# Fitting a minibinder to a helical patch on a DUF4174 protein

The surface covered by this binder consists of a short stretch of helix, the loop leading into it and a neighboring strand. It belongs to the DUF4174 domain-containing protein from the Rhizobium/Agrobacterium group, and the binder is a helical protein of 71 residues. All structures and effects on binding described here come from computation, not from experiment.

Target sequence: MFKSLVTEVLGVGAEPVESGASLRDFEWKYRVLVIVQDKTGIEAAAQADSFMAQADALRERDLVLISVAETSARVLFGPTEALTTTHLDAGALLSDLDAAPGSFHIALIGKDGTVKLTSDRPVDPSSIFSRIDQMPMRKDEMRH

Starting binder: SEGVAAKVEKTYAKLMKLTADSPSMRLTVQDAYASGLPIEEKYELLKAQLKAVRKVRKEYRAKAGLPPDKD

Here is the predicted structure of the unmutated complex.
Amino acid sequence: MFKSLVTEVLGVGAEPVESGASLRDFEWKYRVLVIVQDKTGIEAAAQADSFMAQADALRERDLVLISVAETSARVLFGPTEALTTTHLDAGALLSDLDAAPGSFHIALIGKDGTVKLTSDRPVDPSSIFSRIDQMPMRKDEMRH
Amino acid sequence: SEGVAAKVEKTYAKLMKLTADSPSMRLTVQDAYASGLPIEEKYELLKAQLKAVRKVRKEYRAKAGLPPDKD
């Protein structure tokens, strides 16, 4: 099996980093914010709640929130309620994103299935919304 | 004196109160409480969660201009 090449290369041009097969059902429909839980899960949960406090902004951008721990993953919020029953494999998701359980991490996945932003620290939701609003596909959506 | 099981219940009750308006934090605490961890490990996890929740609440209340929680 060809090992996914991490293309996050400092100061060098690179191919987009794919998010792997775990999020295929969201591709071309939704953007995804994956939040990897810290050891208590509380920092990740606080991050998720800060986003869910702006539910309309999430729906407007087709943004799904996913929480993942070592052995469990779940959709915390989706633009439609049915998304919260989506089955997710925590181990596969962590492997696909090259993320370690127990340390806080976030990854923003575009509708094209590629990783657009990562952070080891909590972020202000407005910075994520601004990043999404700069994406070409989002700009096309907003023209209506 | 209290046994560990009683301390777990007290800590869980406090966490449920503090996370009432915080859906994801509430769910995270519920998962820890319902876990199959040995009771002493569950207690240590819930204690760590309580400390973390209090820290997050303190930061939020300061940003929102609300008075701090009582000690």

Initially, S24 and M25 on binder helix 2 lie against target A45 and hydrogen-bond through their backbone to target D49. T28 covers target G41, and D31 forms a salt bridge with target R74. M25 joins Q49, A52 and V53 of helix 3 around target I42. Q49 also hydrogen-bonds to the backbone of target T40, while V56 rests on target A46.

Each candidate is made from the best design so far and compared with it; its mutations are dropped unless stated otherwise. Residues belong to the binder unless marked as the target's.

## The surface around target I42 and D49

The first candidate combines S22P, S24N, L45V and A52I, and computed binding goes down sharply. The binder shifts, and N24 hydrogen-bonds to target D49 without covering target A45. V45 and D31 find new contacts, but M25, Q49 and V53 all lose their packing against target I42, which probably outweighs those gains.

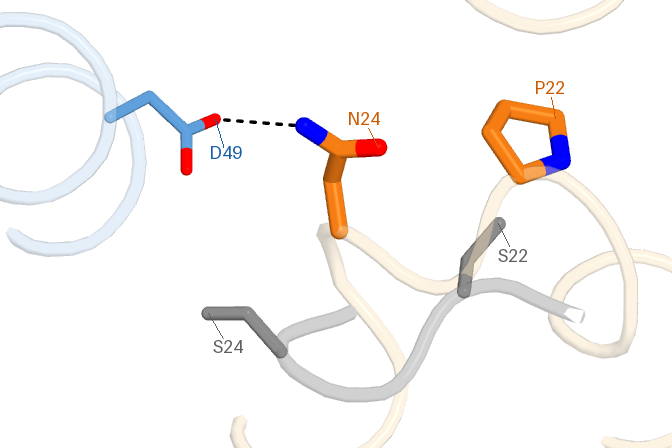
S24N and S22P near target D49, with the old binder laid onto the new pose, old side chains in gray, new ones in orange and target residues in blue. Dashes in these pictures mark polar contacts in a single prediction; the text goes by what most predictions agree on, which may be fewer bonds.

With M25N and V29M, computed binding falls steeply, and no reliable bound arrangement emerges. V29 only grazed the target, whereas M25 lay against target I42 and A45. A short, polar asparagine is probably a poor substitute on that nonpolar surface.

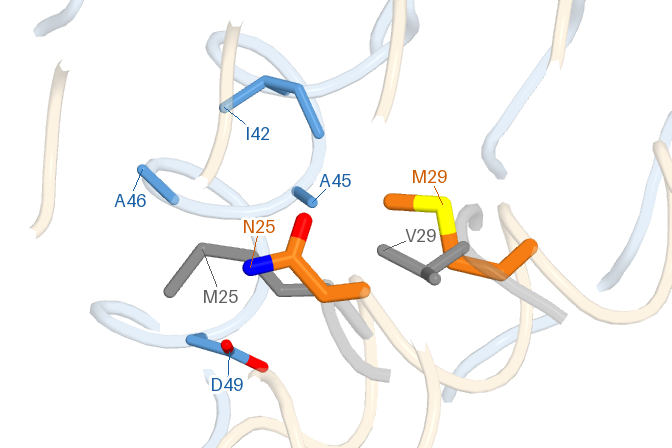
M25N and V29M beside target I42, A45, A46 and D49.

S22F, M25R, V29F and V53Y together send computed binding far down. R25 gains a salt bridge to target D49 and F29 reaches target I42, but Y53 hardly meets that isoleucine, and V56 leaves target A46. New contacts on helix 2 apparently cannot make up for looser packing by helix 3.

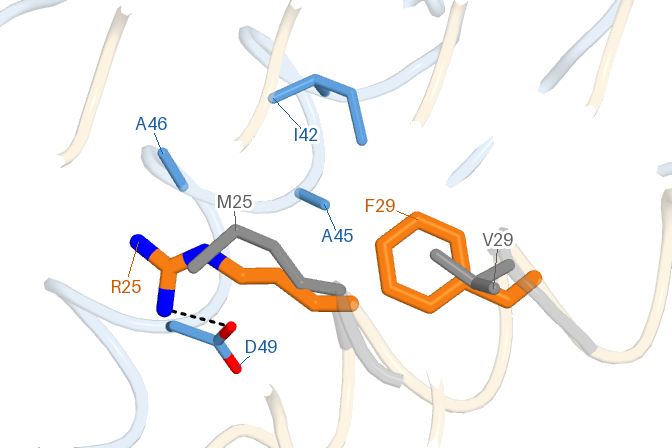
M25R and V29F with target I42, A45, A46 and D49.

The pair P23N and D31H leaves computed binding about the same. Histidine gives up the salt bridge to target R74, while S22 gains a hydrogen bond to target D49. Either that bridge contributes little or the new bond offsets its loss.

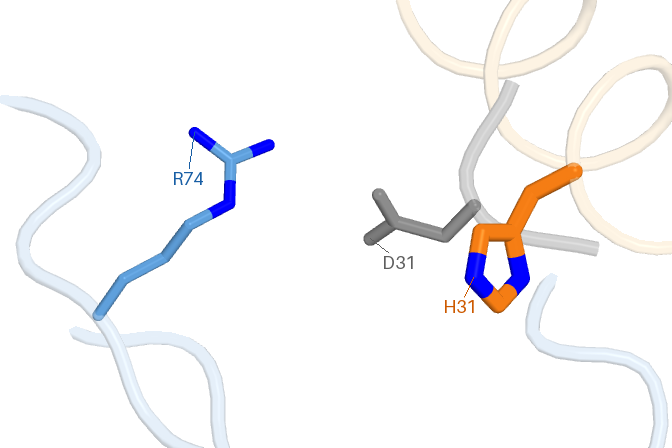
D31H beside target R74.

The next candidate carries P23A, L27K, V53D and V56P. Computed binding drops a long way, and the binder cannot be placed with confidence. The two valines had covered target I42 and A46. Aspartate brings charge to a nonpolar contact and proline tends to disrupt helices, so either could be responsible.

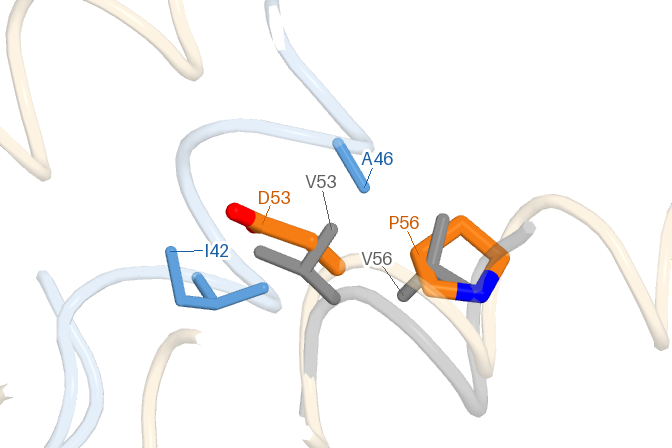
V56P and V53D near target I42 and A46, with the candidate laid onto the earlier pose.

When P23H accompanies A52I, computed binding goes down. H23 remains marginal to the interface, while I52 keeps alanine's contact with target I42 and adds target T40. The contacts do not explain the loss.

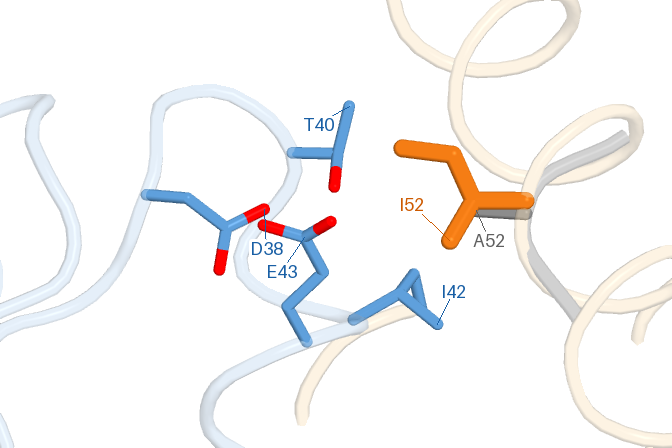
A52I among target D38, T40, I42 and E43.

## The target loop and nearby R74

D31K with Q49M makes no appreciable difference to computed binding. K31 puts a positive charge near target R74, again suggesting that the original bridge is dispensable. M49 loses the hydrogen bond but still lies against target T40 and I42, so packing may be this position's main contribution.

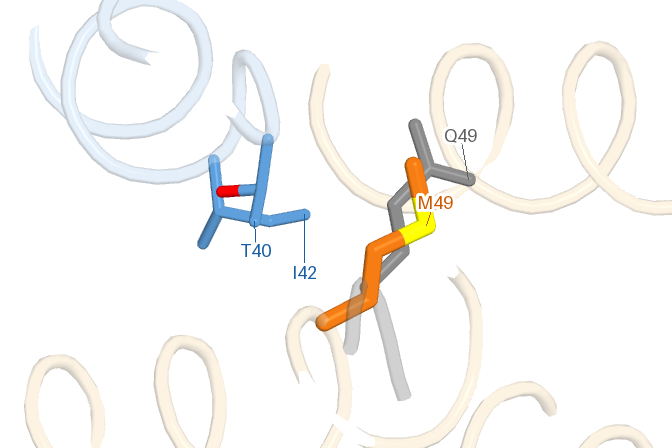
Q49M beside target T40 and I42.

With L27E and T28Q, computed binding goes up. Leucine only brushed target R74, whereas glutamate forms a salt bridge with its positively charged side chain. Q28 still covers target G41 and, being longer than threonine, reaches target Q37 with a hydrogen bond. S22 also gains a bond to target D49. Either mutation could account for the rise, and both are carried forward in the new best design so far.

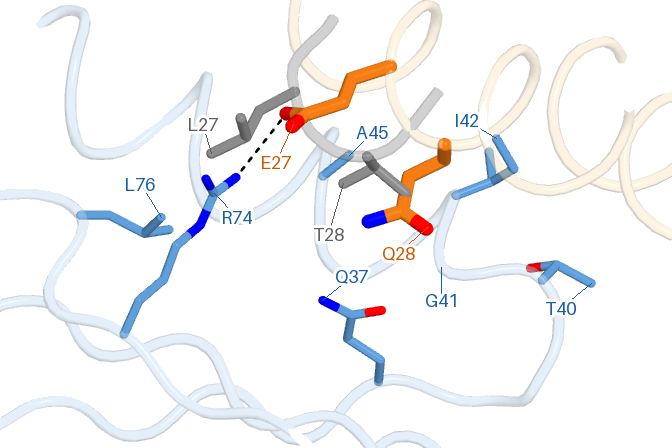
T28Q and L27E with target Q37, G41, R74 and their neighbors.

Introducing M25A and A48V lowers computed binding greatly. V48 and A52 gain packing against target T40, but A25 scarcely reaches target I42. The likely cost is the space left by removing most of the methionine side chain.

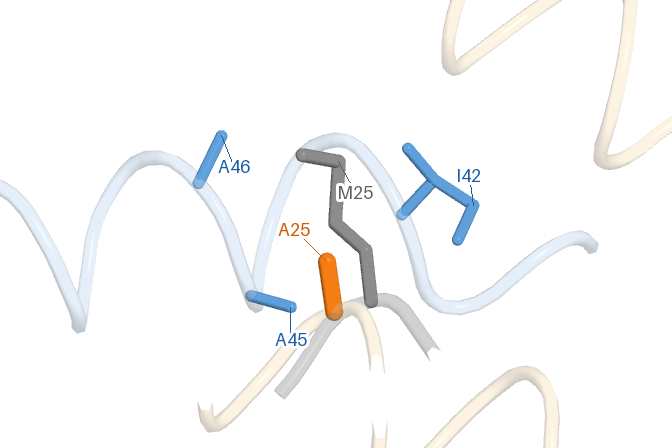
M25A facing target I42, A45 and A46.

M25N, E27H, Q28M and Q49L come next, and computed binding goes far down, with no dependable model of the complex. The original residues supplied packing against target I42, the bridge to target R74, and hydrogen bonds to target Q37 and T40. Their separate contributions cannot be untangled here.

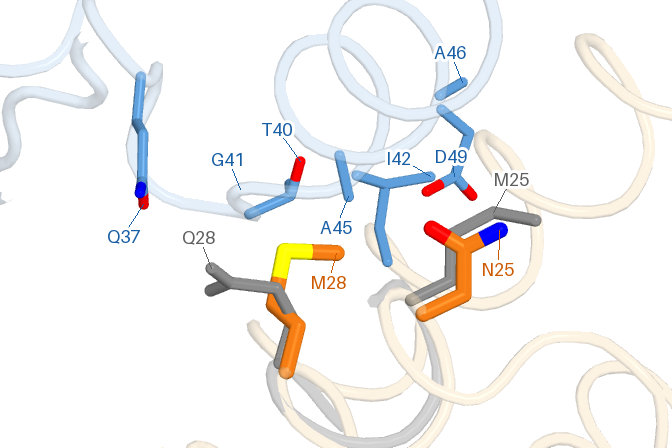
Q28M and M25N near target Q37, G41 and I42, with the candidate superimposed on the earlier pose.

A candidate bearing M25F, Q28V, L45P and A48V shows a large fall in computed binding. F25 covers target I42, A45 and A46, but V28 cannot hydrogen-bond to target Q37, and V56 loses target A46. Proline may distort helix 3, so the result need not count against phenylalanine itself.

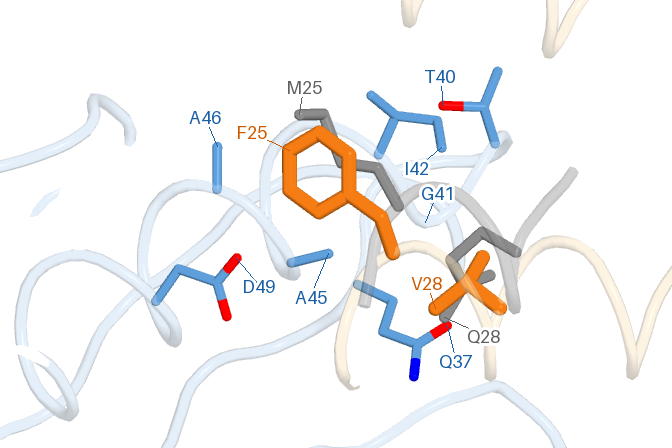
Q28V and M25F with target Q37, G41, I42, A45 and A46.

After E27T and Q28A, computed binding goes down. Alanine still covers target G41, but the bridge to target R74 and the bond to target Q37 both disappear. This supports the idea that at least one of those polar contacts is useful.

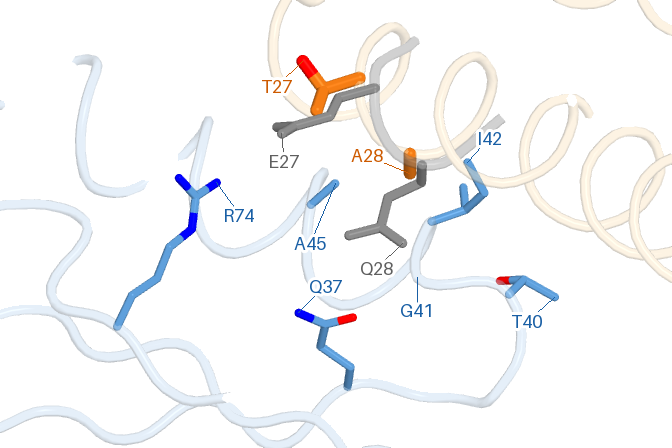
Q28A and E27T near target Q37, G41 and R74.

For Q28F, D31E, E59A and Y60A, computed binding holds roughly steady. Positions 31, 59 and 60 make no lasting target contact before or after. F28 trades the hydrogen bond for packing against target Q37 and A45, while M25 gains target A46 and S24 loses target A45. Glutamine's hydrogen bond thus appears replaceable.

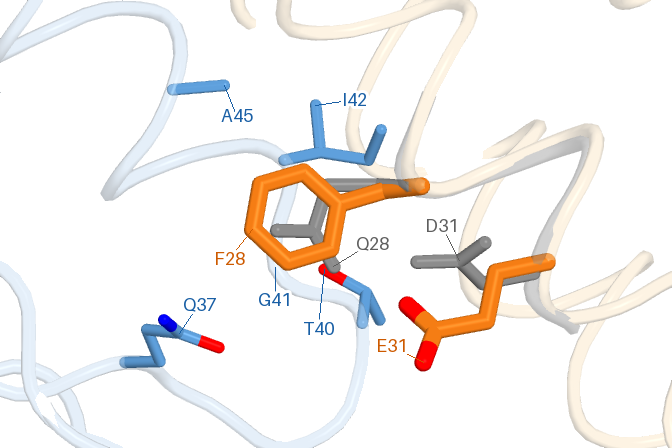
Q28F and D31E with target Q37, G41 and A45.

## Along the target helix and its flanks

Two loop mutations, S22A and L37D, bring computed binding down sharply and leave the binder's placement uncertain. Alanine removes the hydroxyl at position 22, where serine bonded to target D49. L37 had no steady target contact, so any harm from aspartate may be indirect, perhaps through the binder's fold.

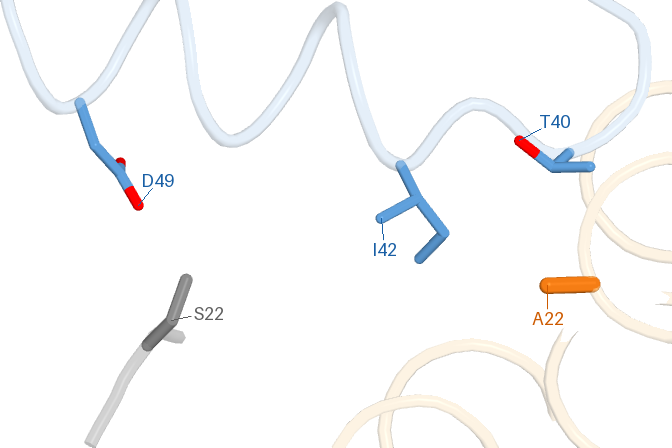
S22A with target T40, I42 and D49, with the candidate laid onto the earlier pose.

Combining S22H, M25V, Q28L and V53L reduces computed binding. V25 sits against target A45 and A46 instead of target I42, which L28 and L53 contact. Backbone bonds to target D49 appear, but positions 22 and 28 lose their hydrogen bonds. Q49 also leaves target T40 and V56 leaves target A46, suggesting that helix 3 is less well seated.

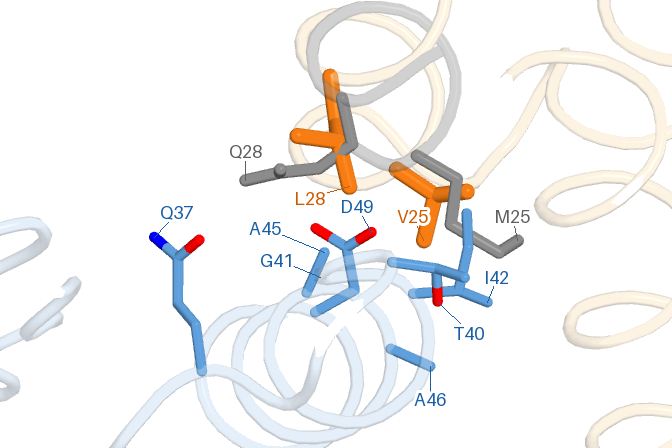
Q28L and M25V beside target G41, I42, A45, A46 and D49.

With S22A, S24F, Y60Q and D71N, computed binding goes up. Where serine contacted only target A45 and D49, F24 spreads across target A45, A48, D49, M52 and L76. The backbone at F24 and M25 bonds to target D49, and M25 gains target A46. A22 loses its hydrogen bond, and positions 60 and 71 remain out of steady contact. Burial of nonpolar surface by the ring is the likeliest explanation, although S24F is not tested alone. All four mutations join the best design so far.

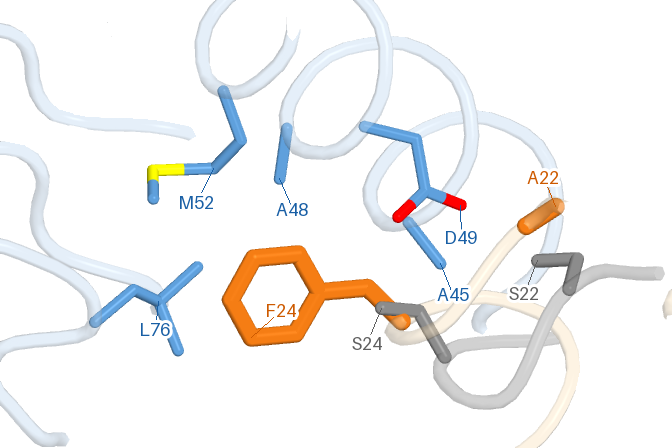
S24F and S22A with target A45, A48, D49, M52 and L76.

The set P23K, F24I, E27K and Q28R drives computed binding far down. I24 misses target M52 and L76, K27 loses the bridge to target R74, and R28 only skims target G41. A new backbone bond from K23 to target D49 seems too little compensation for the lost packing and charge pairing.

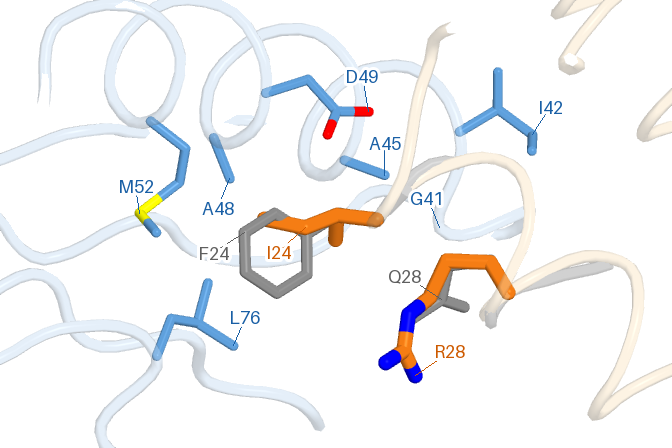
F24I and Q28R near target G41, A45, M52 and L76.

Under E27P, A52E, V53A and K55V, computed binding declines steeply. P27 loses the bridge to target R74 and may strain helix 2. E52 hydrogen-bonds to target T40 but sits near the like charge of target D38. A53 scarcely reaches target I42, and M25 loses target A45. Any of these could contribute, whereas position 55 stays off the interface.

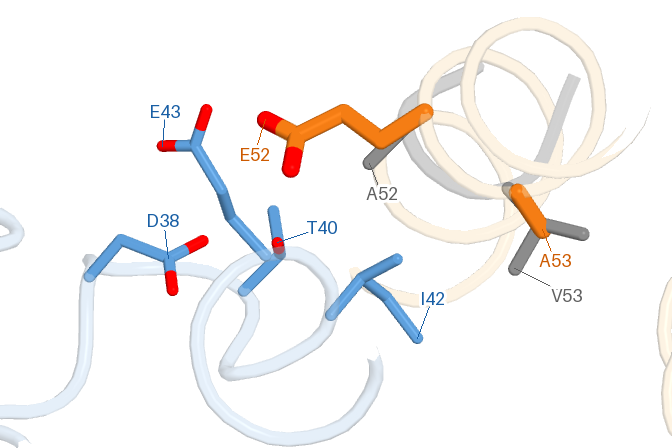
A52E and V53A among target D38, T40, I42 and E43.

## The interface as a whole

The best design overall carries S22A, S24F, L27E, T28Q, Y60Q and D71N. Its computed binding is far above that of the starting binder, and its interface is predicted with confidence.

Final binder: SEGVAAKVEKTYAKLMKLTADAPFMREQVQDAYASGLPIEEKYELLKAQLKAVRKVRKEQRAKAGLPPDKN

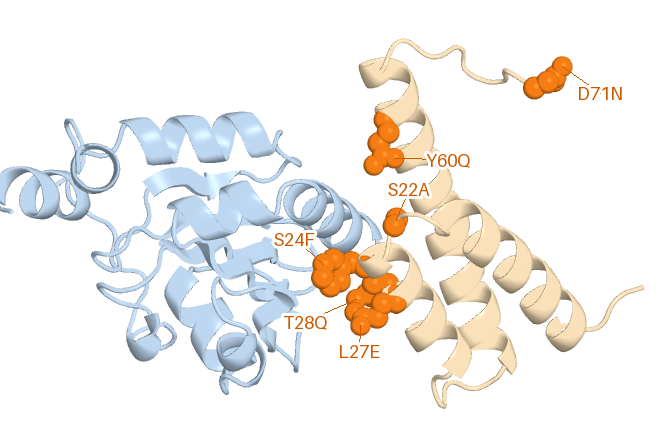
The final complex, with the target in pale blue, the binder in pale orange and side chains that differ from the start as orange spheres.

The predictions favor a nonpolar core with polar contacts at its edges. On helix 2, that means phenylalanine at 24 reaching target M52 and L76, methionine at 25 against target I42, A45 and A46, and backbone hydrogen bonds from both to target D49. Glutamate at 27 pairs with target R74, while position 28 covers target G41 with glutamine or, apparently, phenylalanine. On helix 3, glutamine or methionine at 49, alanine at 52 and valine at 53 enclose target I42, and valine at 56 covers target A46.

Because the mutations come in groups, the warnings are inferences. The predictions argue against short or polar residues at 25, loss of the negative charge at 27, larger residues at 52, replacing valine at 53, and proline within the contacting helices. Extra contacts elsewhere are not expected to repay a loosened fit around target I42.